Optimizing a nanobody against uracil-DNA glycosylase, one substitution at a time

The target is uracil-DNA glycosylase from a Chlorobiota bacterium, an enzyme of the family that removes uracil from DNA; the chain used here may be only one domain of it.

Target sequence: MTGDNLNYCPKHKTCPLFQGEMLASKKAQEIYMRIYCTAGEKGRNRCKRFMLVKAGYSSPDDLMPNDERTLEQIIKEL

The binder is a nanobody, a single antibody domain that reaches its target mainly through three loops, CDR1, CDR2 and CDR3. Numbering runs sequentially along each chain.

Starting binder: EVQLVESGGGVVQPGGSLRLSCVASRIDLEYTIVAWYRQTPGNQRDWLATIVADDYPEYADSVKGRFTVSRDNAKNTVYLQMNSLRPEDTALYYCRDHLYNYWGQGTLVTVSS

Here is the predicted structure of the unmutated complex.
């Protein structure tokens, strides 16, 4: 769906981070959403969760956007 | 333009303590993800600790129990308290902001007798 909300990650409806299911701190979730989930292509293209889904894998429910591993390392450890 | 400045590095004996500071301008550290890293010559930067909002800080296994990250919002400063320092903690220490992906210049910590 092109153009509906270009700032929102296209996977937002099913992403447990976006849906508030991964963090107890509401403020921390808002910060992650601002940096990654609602920051357009720039945000989502540096989100490890989104990068993994674009590569054809399911994102684990405990994988954070700022995971310090490379995408290749994450894939190896799935 | 965002600037991060680390300070507080120095020479300390094994078992000693240091507190590093990361002071920011043109970004409010309360509303971003701040992380500490260190680097030795010829190696990649190693992640150490992350602080975001009022969430519990996260630590790399190598420093858990010895290092503590904290934030003073009034001073726009993130601290790294380093206790029980070891010679392998000798490195250039950096802070990083995840919103704009800026790094500081680094502050050198040398643990040597």

In the starting model, the binder covered a largely helical surface of the target. Its greasy and aromatic part was A28, I31, Y32 and I35; around it lay the basic residues K27, R34 and R46, with S25 and the acidic E68 in loops. From CDR1, binder E30 formed a salt bridge with K27, Y31 lay against K27, and I33 met Y32 and I35. From CDR2, V52 and A53 sat over the helical surface, while D54 hydrogen-bonded to S25. In CDR3, L99 rested on I35, and the backbones of H98 and L99 hydrogen-bonded to R46. Framework residues Y37 and W47 contacted E68.

All of the structures and effects below are model predictions, and none has been checked at the bench. Each round made one substitution in the current lead, the best design up to that point.

1. Round 1 was T32N, in CDR1 of the starting design. T32 made only marginal contact with the target's I31, R34 and I35. The substitution was predicted to be strongly deleterious, and the starting design remained the current lead. The model could not place the N32 variant reliably, so there are no new contacts to read. Both side chains are small and polar, and the old contacts were slight, so the interface does not explain the size of the drop.

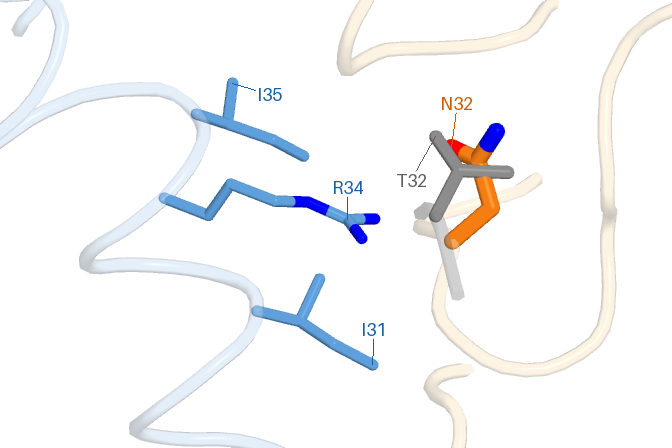
Close-up of T32N laid onto the earlier design's pose, with the old side chain gray, the new one orange, and target residues I31, R34 and I35 blue. In every panel, a dashed line is a polar contact in that particular model; the text follows the consensus of the predictions, so the two can differ.

2. Round 2 was P57I, at the end of CDR2. P57 had no steady contact with the target. The predicted effect was positive, and the P57I design became the current lead. I57 did not touch the target either. Elsewhere, binder Y31 now lay against R34 and D55 hydrogen-bonded to S25, while E30 lost its packing against K27 and the H98 backbone lost its hydrogen bond to R46. The benefit was therefore probably indirect, and the contacts do not show how it arose.

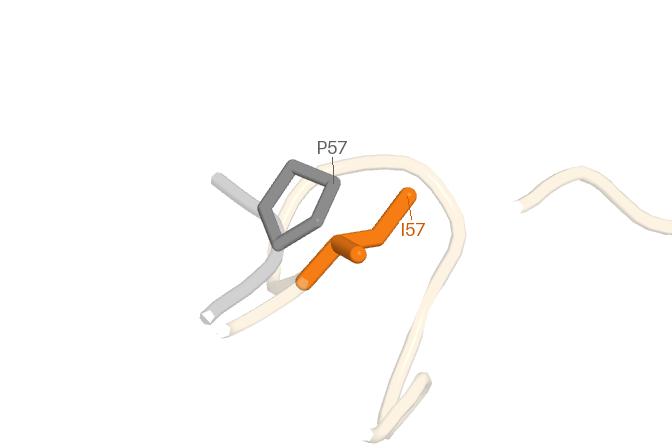
Close-up of P57I, where no target residue is close enough to be drawn.

3. Round 3 was Y56W, in CDR2. Y56 lay against the target's L23, S25 and A28. The tryptophan came out behind in the prediction, so the P57I design stayed in the lead. W56 kept L23 and picked up M64, but it lost S25 and A28. Binder R71 also came near K27, placing two positive charges close together. The larger ring system probably fitted this patch less well than tyrosine did.

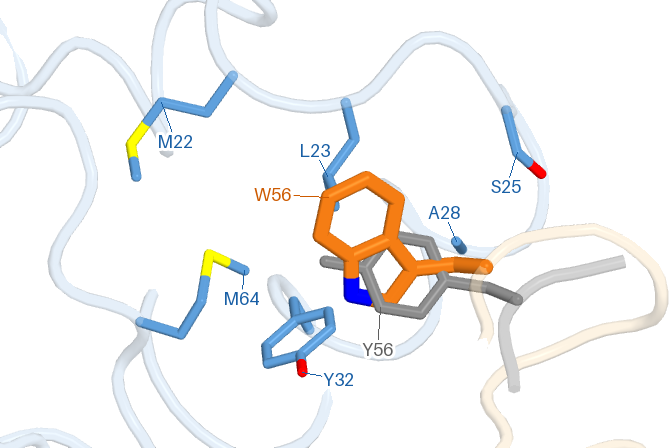
Close-up of Y56W with target residues M22, L23, S25, A28, Y32 and M64.

4. Round 4 was V52W, in the middle of CDR2. V52 sat against the target's A28, I31 and Y32. The predicted effect was strongly negative, and the lead did not change. No dependable placement of the W52 variant emerged, so its contacts are unknown. Tryptophan is far bulkier than valine, and the likeliest reason is that this spot had no room for it.

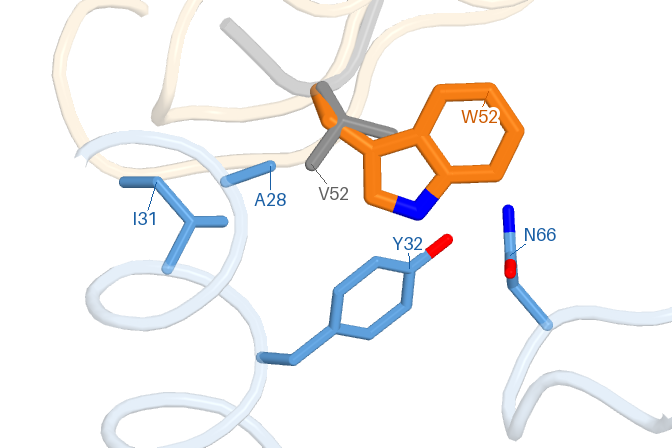
Close-up of V52W laid onto the earlier design's pose, with target residues A28, I31, Y32 and N66.

5. Round 5 was D55F, also in CDR2. D55 hydrogen-bonded to the target's S25. Phenylalanine was predicted to be strongly deleterious here, and the P57I design was kept. The modelled complex lost its well-defined pose. Phenylalanine's side chain cannot form a hydrogen bond like aspartate's, which may account for at least part of the loss.

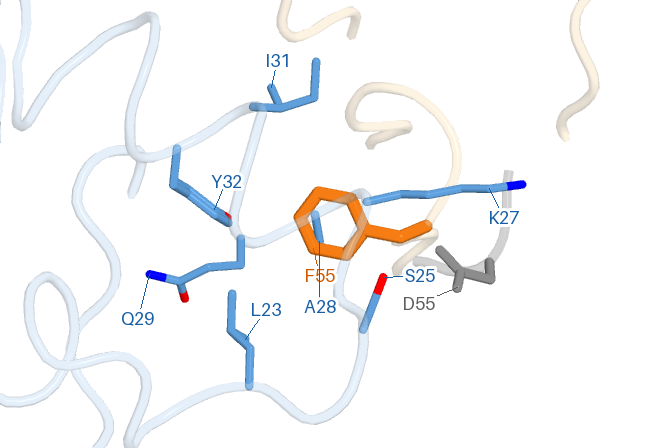
Close-up of D55F laid onto the earlier design's pose, with target residues including L23, S25, K27, A28 and Y32.

6. Round 6 was T32N, the same substitution as in round 1 but now in a binder carrying I57. In this lead, T32 only grazed the target's I35. The variant came out ahead in the prediction, and the design with P57I and T32N became the current lead. N32 itself made only slight contact with I31 and I35, while its neighbor Y31 gained packing against K27. The different background may explain why the result reversed, but these contacts do not prove it.

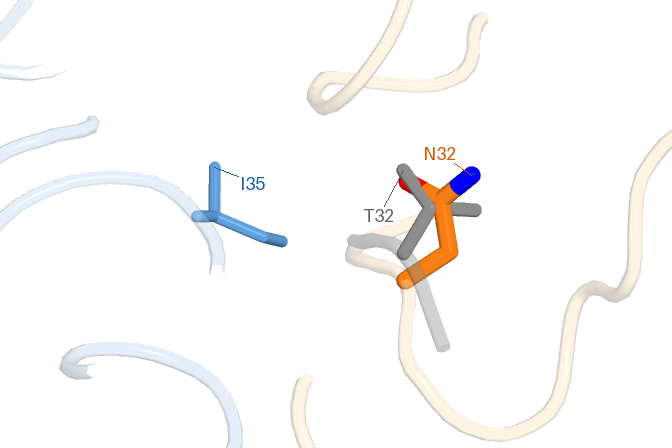
Close-up of T32N with target residue I35.

7. Round 7 was H98D, in CDR3. H98 rested against the target's N66. The predicted effect was strongly negative, and the lead stayed as it was. The D98 variant had no trustworthy pose. Aspartate is smaller than histidine, acidic and not aromatic, so it probably could not replace the ring's packing.

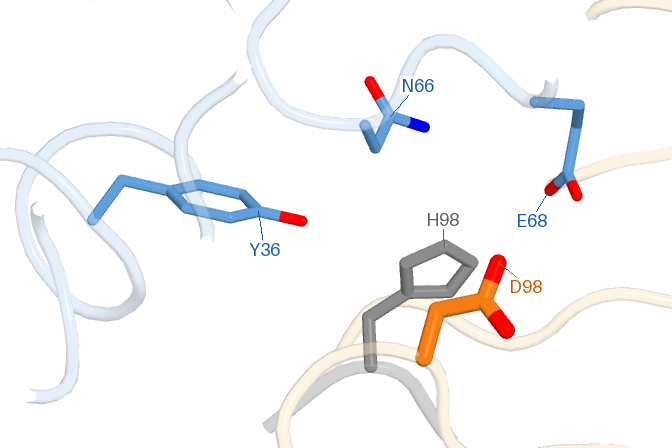
Close-up of H98D laid onto the earlier design's pose, with target residues Y36, N66 and E68.

8. Round 8 was D55L, in CDR2, where D55 still hydrogen-bonded to the target's S25. Leucine fell far behind in the prediction, and the lead was unchanged. Once more the model could not settle on a binding pose. Like phenylalanine, leucine has a nonpolar side chain that cannot hydrogen-bond to S25, so the same explanation is plausible for both.

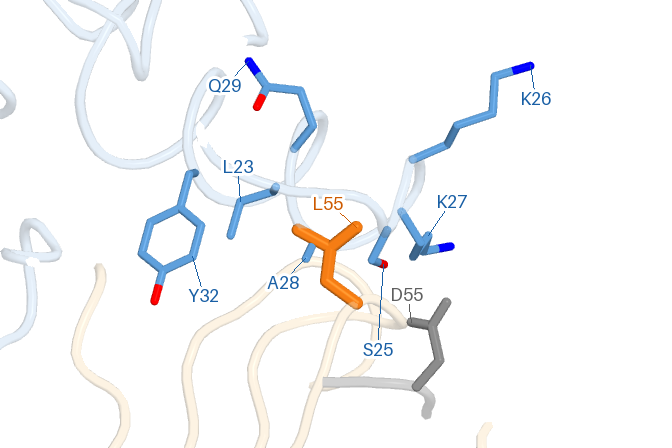
Close-up of D55L laid onto the earlier design's pose, with target residues including L23, S25, K27, A28 and Y32.

9. Round 9 was E30K, in CDR1. E30 formed a salt bridge with the target's K27. The substitution was predicted to be strongly deleterious, and the lead held. K30 did no more than brush I31, the salt bridge was gone, and Y31 lost its packing against K27. The likely cause is charge: an attractive pair had been replaced by two positive side chains.

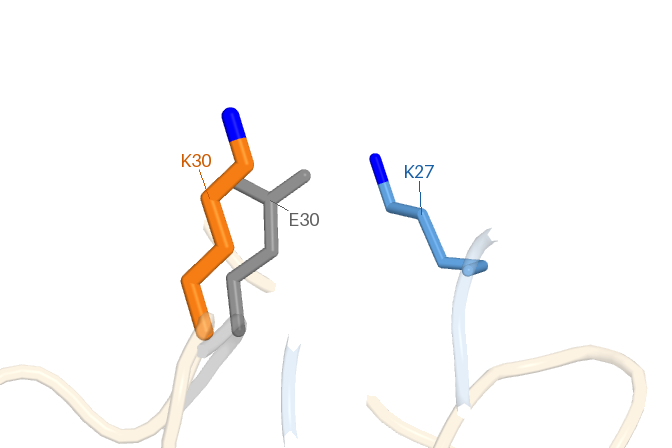
Close-up of E30K with target residue K27.

10. Round 10 was V52W, the substitution of round 4, now in a binder that also carried N32. V52 again covered the target's A28, I31 and Y32. The predicted effect was strongly negative, as before, and the lead was retained. The variant again lacked a reliable pose. The added N32 had not made tryptophan tolerable, which fits the idea that its bulk was the problem.

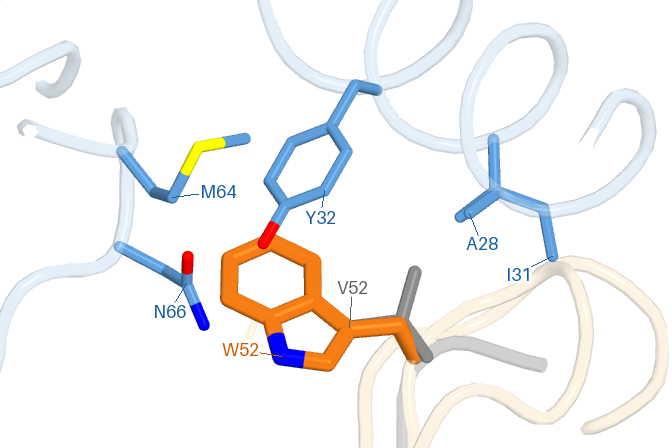
Close-up of V52W laid onto the earlier design's pose, with target residues A28, I31, Y32, M64 and N66.

11. Round 11 was Y56G, in CDR2. Y56 now lay against the target's L23 and A28. Glycine was predicted to be strongly deleterious, leaving the lead in place. The model gave no dependable pose for the variant. Glycine has no side chain to cover L23 and A28, and losing that contact is the probable reason.

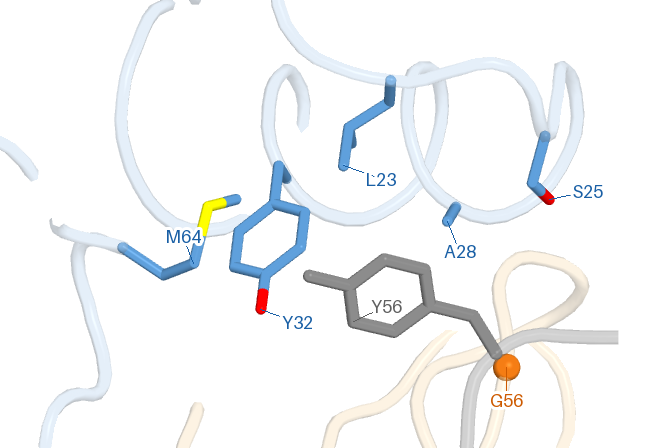
Close-up of Y56G laid onto the earlier design's pose, with target residues L23, S25, A28, Y32 and M64.

12. Round 12 was V52F, at the CDR2 position that touched the target's A28, I31 and Y32. Phenylalanine came out far behind in the prediction, and the lead did not move. The complex could not be placed with any assurance. Phenylalanine is hydrophobic, as valine is, so greasiness alone was evidently not enough; its greater size is the likelier obstacle, as with tryptophan.

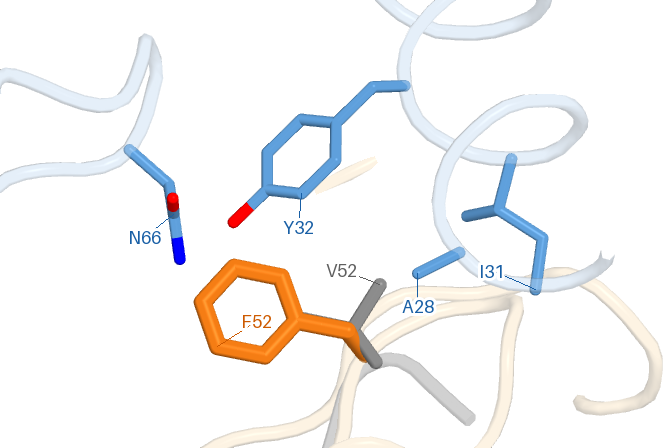
Close-up of V52F laid onto the earlier design's pose, with target residues A28, I31, Y32 and N66.

13. Round 13 was Y56N, again at the CDR2 residue resting on the target's L23 and A28. The predicted effect was negative, though not among the largest, and the lead stood. N56 kept its contact with A28 but lost L23. Asparagine is smaller and more polar than tyrosine, so it probably covered this partly greasy patch less well.

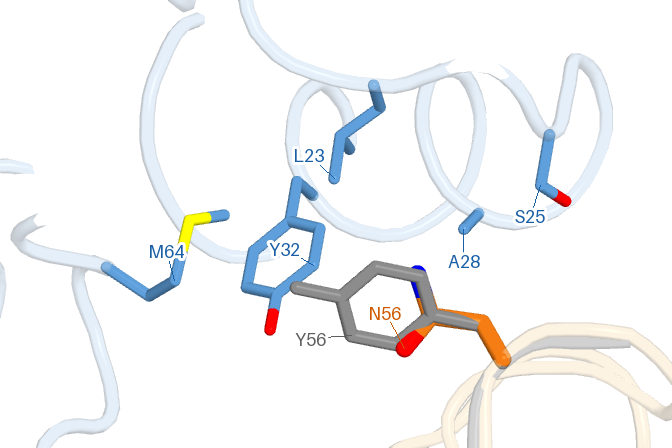
Close-up of Y56N with target residues L23, S25, A28, Y32 and M64.

14. Round 14 was Y31S, in CDR1. Y31 lay against the target's K27 and R34. Serine was predicted to be deleterious, and the lead was not replaced. S31 made only faint contact with I31, R34 and I35, and the packing on K27 was lost. The small side chain probably could not span the surface that tyrosine had covered.

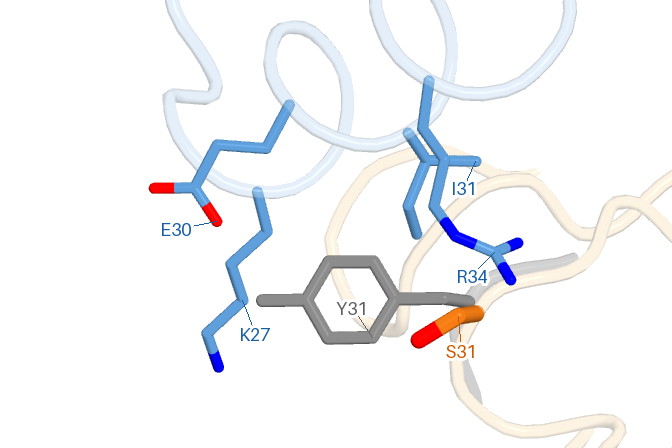
Close-up of Y31S with target residues K27, E30, I31 and R34.

15. Round 15 was Y31K, at the same CDR1 position, with the same starting contacts to the target's K27 and R34. Lysine came out far behind in the prediction, and the lead carried on. K31 now lay against E68 instead, away from its former partners. Lysine is positive, as K27 and R34 are, so repulsion probably made the original arrangement unfavorable.

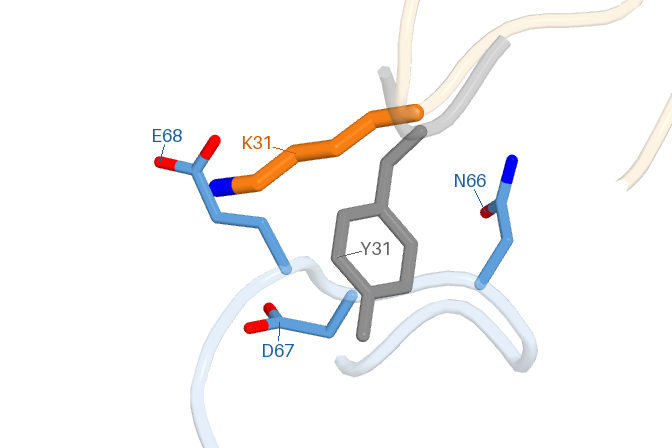
Close-up of Y31K, with the old binder laid onto the new pose and target residues N66, D67 and E68.

16. Round 16 was Y56I, in CDR2, where Y56 rested on the target's L23 and A28. The predicted effect was negative, and the lead persisted. I56 kept both contacts, so they do not explain the result. The changes lay elsewhere: Y31 lost R34, H98 lost N66, and R71 came near K27. The backbone hydrogen bond to R46 passed from L99 to H98. Any of these shifts might have contributed.

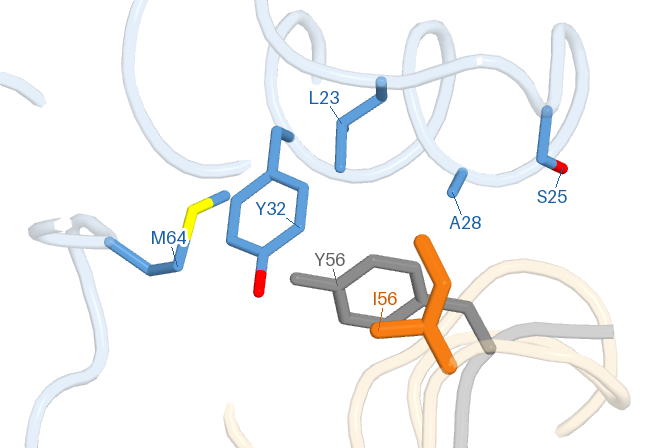
Close-up of Y56I with target residues L23, S25, A28, Y32 and M64.

17. Round 17 was L99R, in CDR3. L99 packed against the target's I35, and its backbone hydrogen-bonded to R46. Arginine was predicted to be strongly deleterious, and the lead remained the design with P57I and T32N. The variant had no pose that could be relied on. A positive side chain replaced a greasy one beside I35 and close to the basic R46, so both polarity and charge probably counted against it.

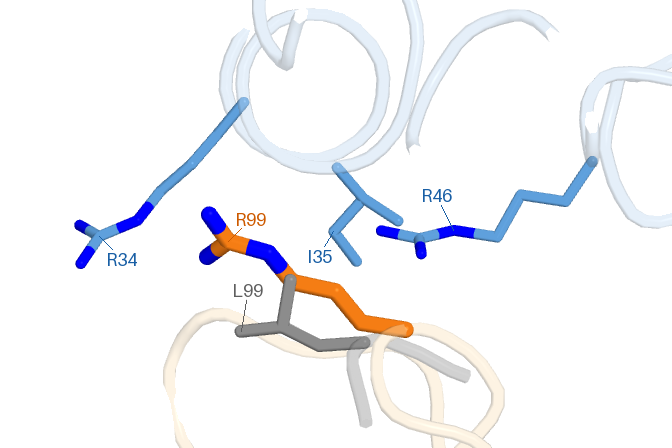
Close-up of L99R laid onto the earlier design's pose, with target residues R34, I35 and R46.

18. Round 18 was H98F, in CDR3, where H98 lay against the target's N66. The phenylalanine came out ahead in the prediction, and the design carrying P57I, T32N and H98F became the current lead. F98 kept N66, its backbone hydrogen-bonded to R46, and Y31 gained packing against the target's E30. An uncharged aromatic ring apparently suited this position, although the gain cannot be assigned to any one of these contacts.

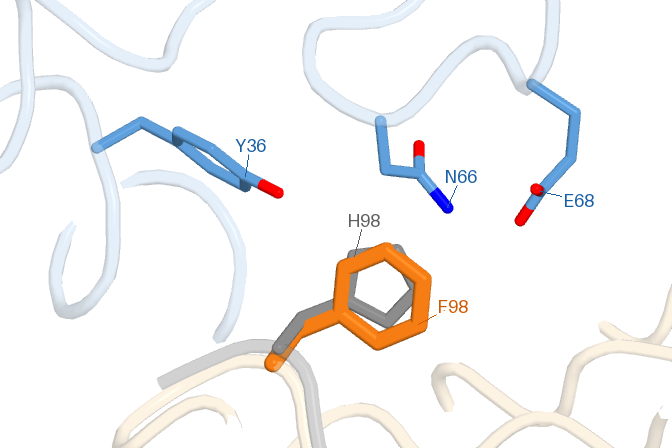
Close-up of H98F with target residues Y36, N66 and E68.

The best design overall was therefore the one from round 18, with P57I, T32N and H98F, and it was predicted to be far better than the starting binder.

Best design: EVQLVESGGGVVQPGGSLRLSCVASRIDLEYNIVAWYRQTPGNQRDWLATIVADDYIEYADSVKGRFTVSRDNAKNTVYLQMNSLRPEDTALYYCRDFLYNYWGQGTLVTVSS

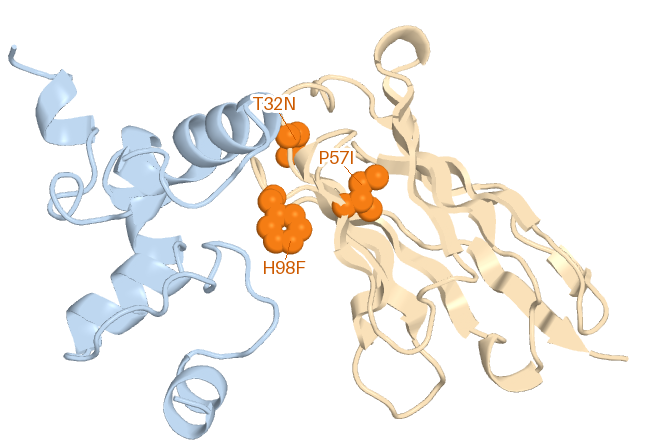
The whole final complex, with the target pale blue, the binder pale orange, and the side chains that differ from the start shown as orange spheres.

What this target wants from a binder, as far as the predictions go, is a compact greasy center framed by a few polar and charged contacts. At the center, they favor a small hydrophobic residue at binder position 52, against A28, I31 and Y32; both larger aromatic replacements were strongly disfavored. Position 99 favors leucine against I35, and arginine should be avoided there. I33, A53, Y37 and W47 also make contacts in the final model, but they were never varied, so their importance is untested even in prediction.

Around the center, charge matters. The basic K27 favors an acidic residue at position 30, and a lysine there was strongly disfavored. Position 31 favors tyrosine over K27 and R34: serine covered too little, and lysine added another positive charge. Position 55 favors aspartate, which hydrogen-bonds to S25; neither nonpolar replacement was tolerated.

Position 56 favors tyrosine near L23, S25 and A28. Tryptophan, asparagine and isoleucine were worse and glycine far worse, so neither an aromatic ring nor greasiness alone seems sufficient. Position 98, beside N66, favors a neutral phenylalanine over histidine and disfavors aspartate.

Positions 57 and 32 call for more caution. P57I helped without touching the target, and T32N was harmful before that change but helpful after it. Such substitutions are best judged in the background where they will be used, because the contacts alone would not have predicted either result.